# Substitutions in an antibody Fv against a Trametes DRBM domain

A glutamate sits on a loop near the C-terminus of the target, a DRBM domain-containing protein from Trametes. In the starting antibody Fv, the light chain gathers around this acidic side chain, while the heavy chain covers a neighbouring surface of helices and strands.

Target sequence: MPRYLVELNNYLQKQGQSSALGWTESQTGAGNNILWTMTCKLNGEVMGSATAHQKGAAKEEAARQTLVTLGLLAEGGSAQ

Starting Fv: VH: EVQLVQSGAEVKKPGASVKVSCKASGYTFTLFYLYWVRQAPGQGLEWIGEILPAMDKINFNEKFKSRATLTVDTSTSTAYLELSSLRSEDTAVYYCARRGPPQYWGQGTLVTVSS VL: DIQMTQSPSSLSASVGDRVTITCKASQNINNYLAWFQQKPGKAPKGLIRSTSLLLSGVPSRFSGSGSGTDFTLTISSLQPEDFATYYCQQYYSYPWTFGQGTKVEIK

A model of the two together, with the target as the first chain:
């Protein structure tokens, strides 16, 4: 399984930049139809944002988008 | 706010070298690729190469690889492009840019190569 | 290297017109296509990445479409500030390459 959040955290830790990482979350819907939106930020700058039925899944996709934004992952998840 | 501020215009003779600086502010300099593009007068854009300061990783356009050097000084958040063995066709505006989104561009540095 | 060919090289249009610019890649670049706007004496400004993803702060009248080798930038209702030169750029493989540009002028 992809571990994009782990990859992002490792990259930031190696650079002494773990404190740059921030998250915002929101939800919509009710009951069985709750959707979570997770937004990844670096020093307040939005890097990725994703919505899913599970908070963890939204967070992983936002982390993937962040890696793409940084140029550490090709768009679409292919080889770099 | 993110800013990329480049060094001033240069006039060089053929065979000389030029070193253009790009000082970054408003973001964590080491975490993002910074790349260089040039634009000859009245012409389109040409990608020169890029550097990721955090990993000291460089990708070049093969056309420039033998004459171009990309470096950074992380203590000043400054990137450098050095181009050697200058020719008249190297006359262009040289831009630095942070890989995005969003992309941020420097104001450009005119390098004129004339005898 | 992957060649990017834009058409037309220039066009004249009036405020309010729909403008369409095409970009063709010499080989498949999937959706790794960006569009830039450049005004005289200024650095390029990013508009779109991944073929159709509008960058932050870019007006919704800009849109992109296509896949593989054929791509289109559309401005649905041209505004005075949109008179500029537009470039496509592939970032599928190194070196990154740009189209030759399309100059959009006042009719």

All structures and binding effects here come from computation, not experiment. Numbering is sequential along each chain, rather than by an antibody convention. Each mutant is compared with the parent sequence, meaning the best design up to that point.

## Heavy-chain T28S and T30I, light-chain Y32K

The mutant combining these substitutions is predicted to bind better, and it becomes the parent sequence.

In heavy-chain CDR-H1, Thr28 rests against target Gln17 and hydrogen-bonds to Asn43, whereas serine hydrogen-bonds to both. Ile30 leans on Gln17, where threonine only grazed Tyr11 and Gln15. Light-chain Lys32 retains the tyrosine's contact with target Glu75, including the backbone hydrogen bond, and adds a complementary charge. Heavy-chain Met55 loses contact with target Tyr11. Any of the substitutions could underlie the gain.

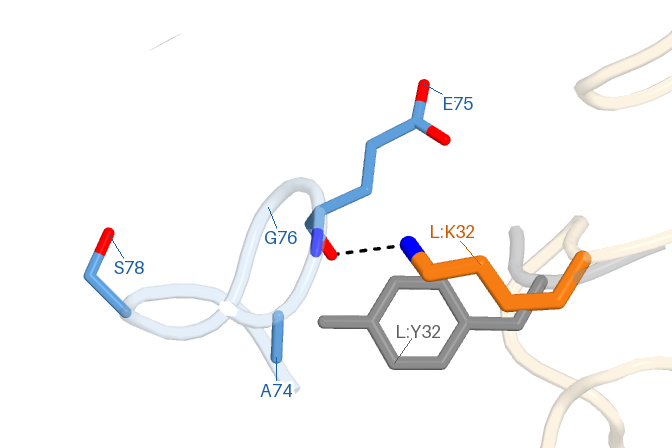
Light-chain Y32K near target Glu75, Gly76 and Ser78, with the old side chain gray, the new one orange and target residues blue. Dashes in these pictures mark polar contacts in a single prediction; the discussion ignores those that don't recur across predictions.

## Heavy-chain S28T, light-chain N30K

Predicted affinity following S28T and N30K turns out lower, so the parent sequence stands.

Restoring heavy-chain Thr28 trades the hydrogen bond to target Gln17 for simple contact, keeping the bond to Asn43. Light-chain position 30 has no stable contact as either asparagine or lysine. The missing bond is a plausible cause, though the lysine may contribute.

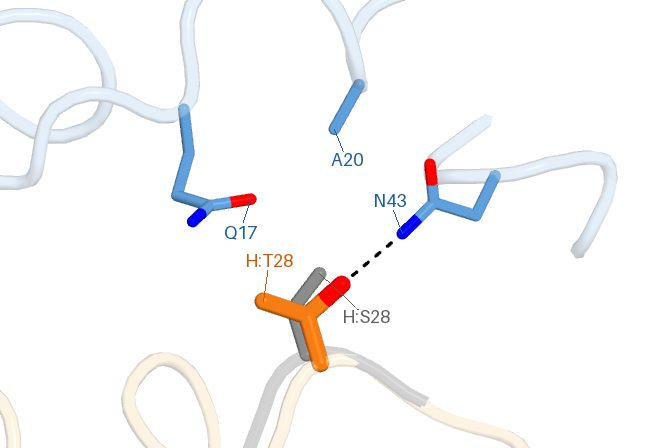
Heavy-chain S28T beside target Gln17 and Asn43.

## Heavy-chain L31W

If L31W is applied, predicted binding drops sharply, and the substitution is discarded.

Heavy-chain Leu31 nestles among target Tyr11, Leu12, Gln15 and Gln17, with its backbone hydrogen-bonded to Tyr11. The tryptophan mutant cannot be placed reliably on the target. An indole is probably too bulky for this niche.

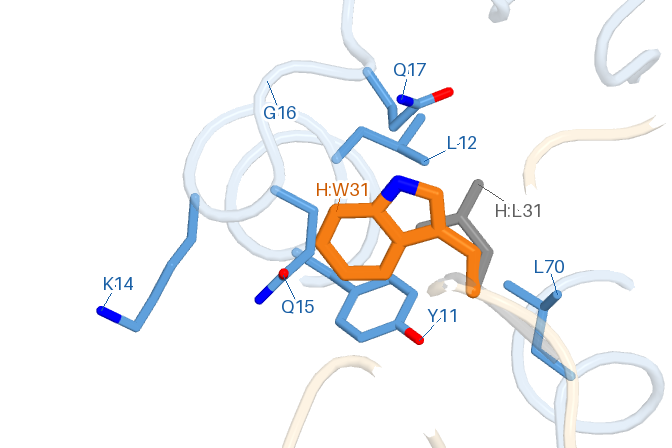
Heavy-chain L31W, overlaid on the earlier design's pose, among target Tyr11, Leu12, Gln15 and Gln17.

## Heavy-chain Y33N

The Y33N mutant is predicted to bind far worse and is set aside.

Heavy-chain Tyr33 lies against target Gly71, and with asparagine the binding geometry becomes uncertain. Glycine leaves its backbone exposed to a flat ring, and a short amide likely cannot cover that surface.

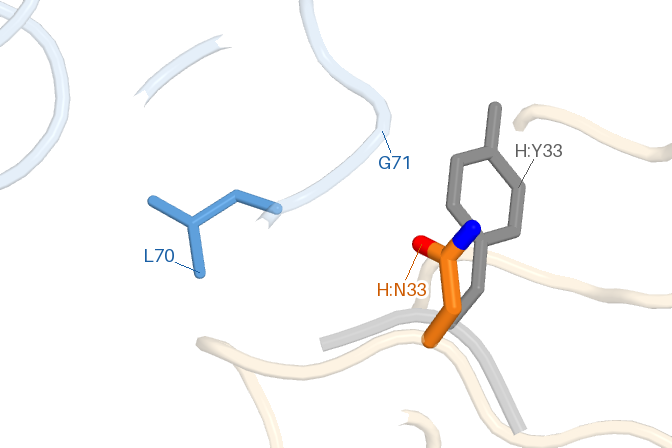
Heavy-chain Y33N next to target Leu70 and Gly71.

## Heavy-chain F32V

Computed affinity following F32V is much lower, and phenylalanine stays.

Heavy-chain Phe32 touches both Met47, on a target strand, and Leu70, on a target helix. The valine mutant has no dependable modelled placement. Valine is also hydrophobic, so the likely deficit is reach and surface area.

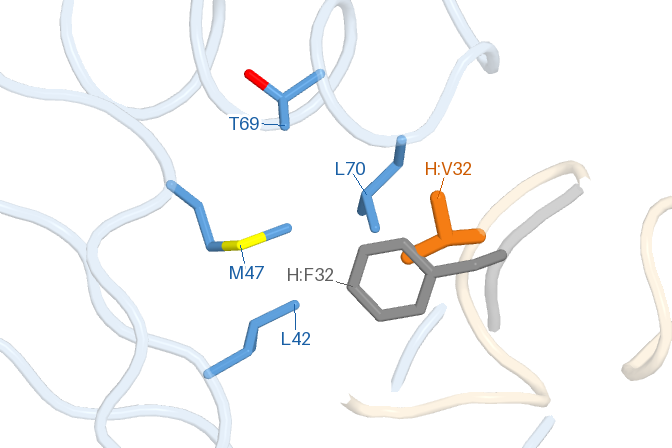
Heavy-chain F32V facing target Leu42, Met47, Thr69 and Leu70.

## Heavy-chain S28E and G100W, light-chain Y91K

If these substitutions are applied together, predicted binding falls steeply, and none is kept.

Heavy-chain Glu28 preserves the hydrogen bonds to target Gln17 and Asn43 and presses closer against both. In CDR-H3, Trp100 meets target Met47 and Thr69, where glycine only brushed Thr69. However, light-chain Lys91 loses the tyrosine's faint contact with target Glu75, and light-chain Lys32, Arg49 and Ser50 all lose their polar bonds to that residue. The added heavy-chain contact apparently cannot compensate, but the responsible substitution is not isolated.

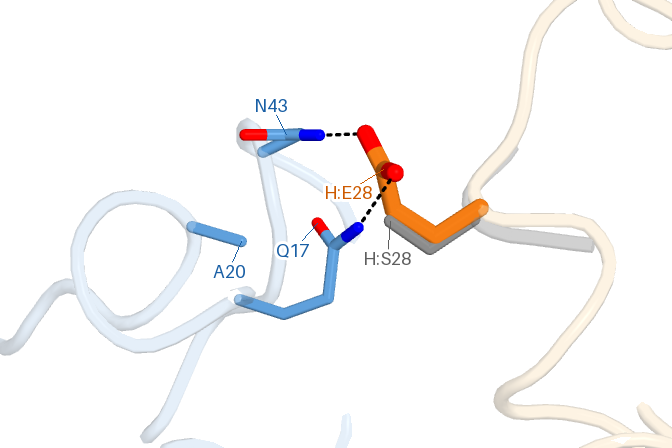
Heavy-chain S28E beside target Gln17 and Asn43.

## Light-chain N30D and Y91L

This mutant is predicted to bind about the same, leaving the parent sequence in place.

Light-chain position 30 makes no persistent contact before or after. Leu91 gives up the tyrosine's marginal contact with target Glu75, and light-chain Lys32 no longer rests against that glutamate. These contacts seem to contribute little.

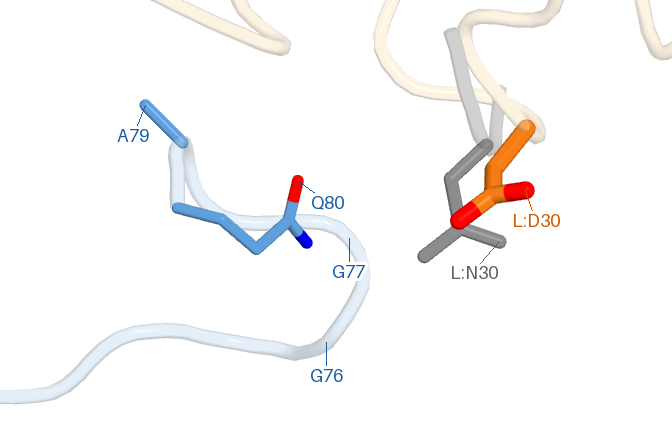
Light-chain N30D near target Gly76, Gly77, Ala79 and Gln80.

## Light-chain Y91P

Modelled affinity following Y91P is essentially unchanged, and the substitution is not adopted.

Light-chain position 91, in CDR-L3, exchanges a glancing contact with target Glu75 for one with Gln80, while heavy-chain Met55 regains target Tyr11. Tolerance of proline suggests that the aromatic ring is dispensable here.

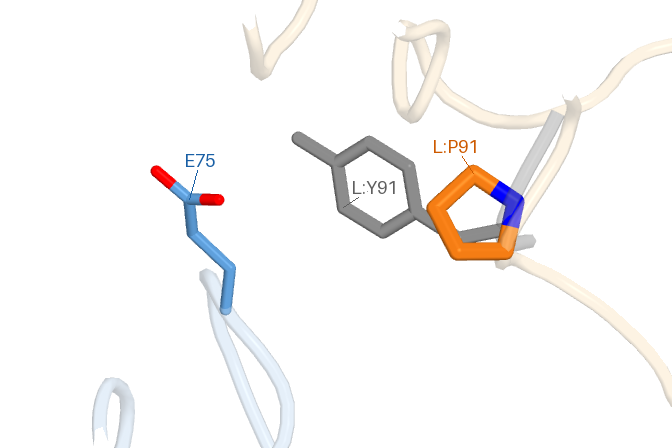
Light-chain Y91P beside target Glu75.

## Heavy-chain L52F, light-chain R49H

If L52F and R49H are applied, expected binding goes down greatly, and both are dropped.

Heavy-chain Leu52 only skims target Tyr11 and Leu72, while light-chain Arg49, a framework residue, forms a salt bridge with Glu75. The mutant has no trustworthy bound arrangement. Histidine is shorter and mostly neutral, a poor replacement in a salt bridge, but phenylalanine could also crowd CDR-H2.

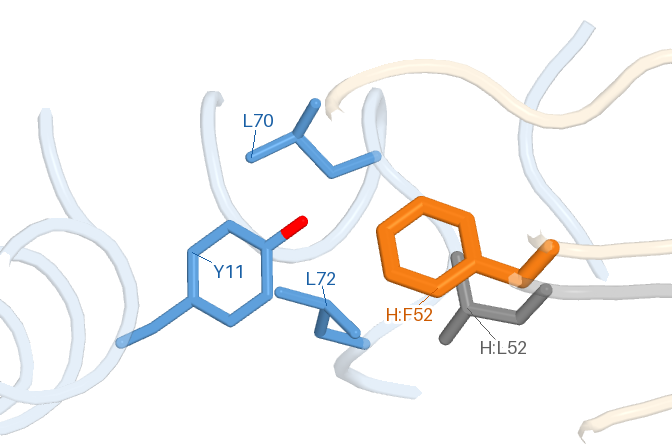
Heavy-chain L52F near target Tyr11, Leu70 and Leu72.

## Heavy-chain F29I

The F29I mutant is predicted to bind better and becomes the parent sequence.

Neither side chain at heavy-chain position 29 makes lasting contact with the target. Heavy-chain Met55 returns to target Tyr11, but it also does so in Y91P without benefit. The contacts therefore leave the gain unexplained, though a subtle reshaping of CDR-H1 is possible.

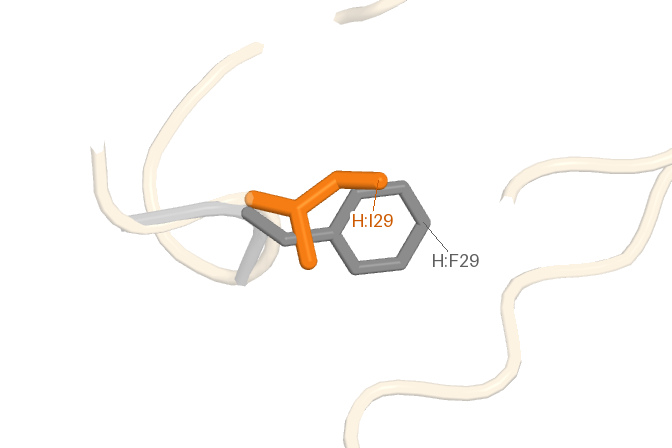
Heavy-chain F29I, with no target residue close enough to draw.

## Heavy-chain Y33W and P102A

Predicted affinity following Y33W and P102A is higher, and both carry forward into the parent sequence.

Heavy-chain Trp33 covers target Gly71 as tyrosine did and adds a hydrogen bond to its backbone. Together with Y33N, this suggests a preference for a broad aromatic side chain. Position 102 stays at the fringe of target Glu45, but neighbouring heavy-chain Pro101 now settles against Glu45, Met47 and Thr69, perhaps because alanine relaxes CDR-H3. Their separate contributions are unknown.

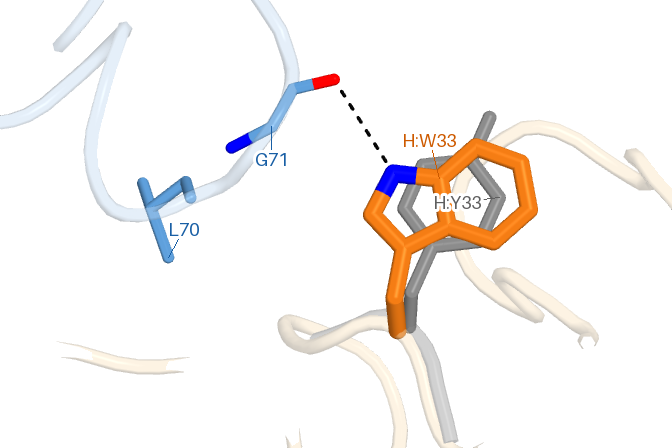
Heavy-chain Y33W next to target Leu70 and Gly71.

## Heavy-chain A54G, light-chain Y91T

If A54G and Y91T are applied, predicted binding stays roughly flat, and the parent sequence is retained.

Heavy-chain Gly54 keeps the backbone hydrogen bond to target Gln15 but loses alanine's contact with Tyr11 and Gln15. Light-chain Tyr91 hydrogen-bonds to target Glu75 in the current parent sequence, and threonine does not. The bonds from light-chain Lys32 and Arg49 to Glu75 also disappear. The contacts do not explain why these losses cost so little.

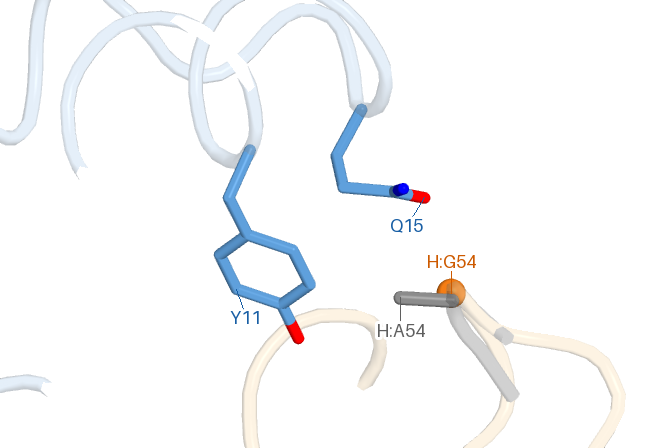
Heavy-chain A54G beside target Tyr11 and Gln15.

## Heavy-chain L52R and Y104H

This mutant is predicted to bind worse and is not kept.

Heavy-chain Arg52 makes firmer contact with target Leu72 than leucine did, and position 104 remains peripheral to Glu45. Meanwhile, heavy-chain Ala54 loses its backbone bond to target Gln15, and Met55 leaves Tyr11. As with L52F, a larger residue may disturb CDR-H2, although neither is tested alone.

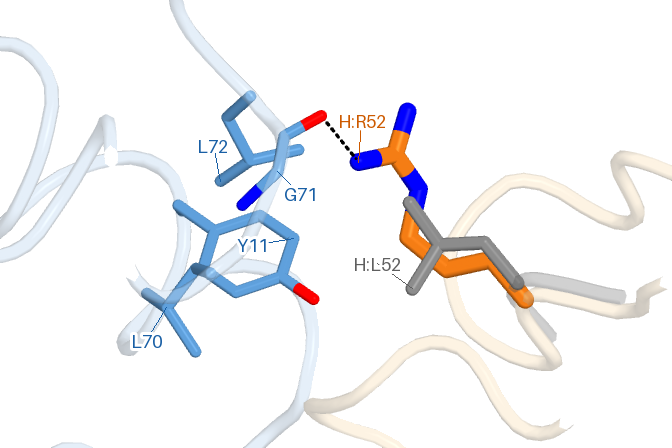
Heavy-chain L52R near target Tyr11, Gly71 and Leu72.

## Heavy-chain P53L, A54G and M55K

Computed affinity following these CDR-H2 substitutions turns out similar, so the parent sequence continues.

Heavy-chain position 53 stays out of steady contact, and Gly54 again keeps only the backbone bond to target Gln15. Lys55 preserves methionine's contact with Tyr11 and also reaches Leu72, presumably through its long aliphatic stem. Light-chain Lys32 loses its backbone bond to target Glu75. Gains and losses may cancel.

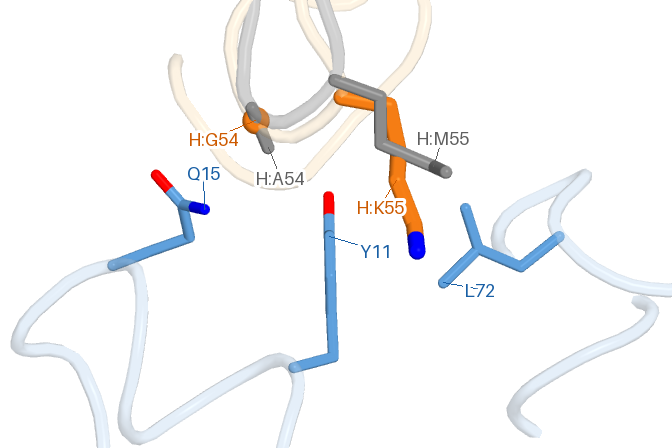
Heavy-chain A54G and M55K near target Tyr11, Gln15 and Leu72.

## Light-chain N31K and L53T

If N31K and L53T are applied, expected binding holds about level, and neither is adopted.

Neither light-chain position engages the target consistently before or after, which fits the neutral result.

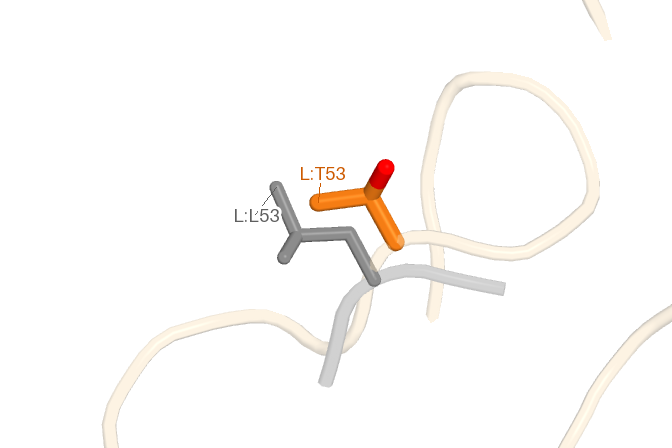
Light-chain L53T, with no target residue close enough to draw.

## The final design

The best design carries heavy-chain T28S, F29I, T30I, Y33W and P102A, with light-chain Y32K. It is predicted to bind far better than the starting Fv, with a confidently modelled interface.

Final Fv: VH: EVQLVQSGAEVKKPGASVKVSCKASGYSIILFWLYWVRQAPGQGLEWIGEILPAMDKINFNEKFKSRATLTVDTSTSTAYLELSSLRSEDTAVYYCARRGPAQYWGQGTLVTVSS VL: DIQMTQSPSSLSASVGDRVTITCKASQNINNKLAWFQQKPGKAPKGLIRSTSLLLSGVPSRFSGSGSGTDFTLTISSLQPEDFATYYCQQYYSYPWTFGQGTKVEIK

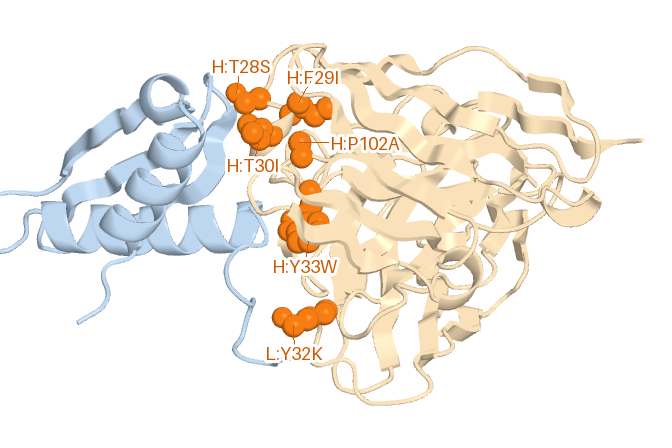
The final complex, with the target pale blue, the binder pale orange and side chains that differ from the start as orange spheres.

## What the target wants

The predictions favor an interface centred on heavy-chain CDR-H1: a leucine-sized residue at 31 beside target Tyr11, phenylalanine at 32 across Met47 and Leu70, and a large aromatic at 33 over Gly71. The best design also has heavy-chain Ser28 hydrogen-bonding to target Gln17 and Asn43, and isoleucines at 29 and 30. In CDR-H3, Arg98 pairs with target Glu45, and Pro101 lies against Glu45, Met47 and Thr69.

Around target Glu75, the favored design supplies positive charges and hydrogen-bond donors through light-chain Lys32, Arg49 and Ser50, although some of these bonds can lapse at little predicted cost. Light-chain position 91 tolerates leucine, proline and threonine.

The predictions argue most clearly against tryptophan at heavy-chain 31 and small side chains at 32 or 33. Enlarging heavy-chain 52 or replacing light-chain Arg49 also calls for caution, though that evidence comes only from combined substitutions.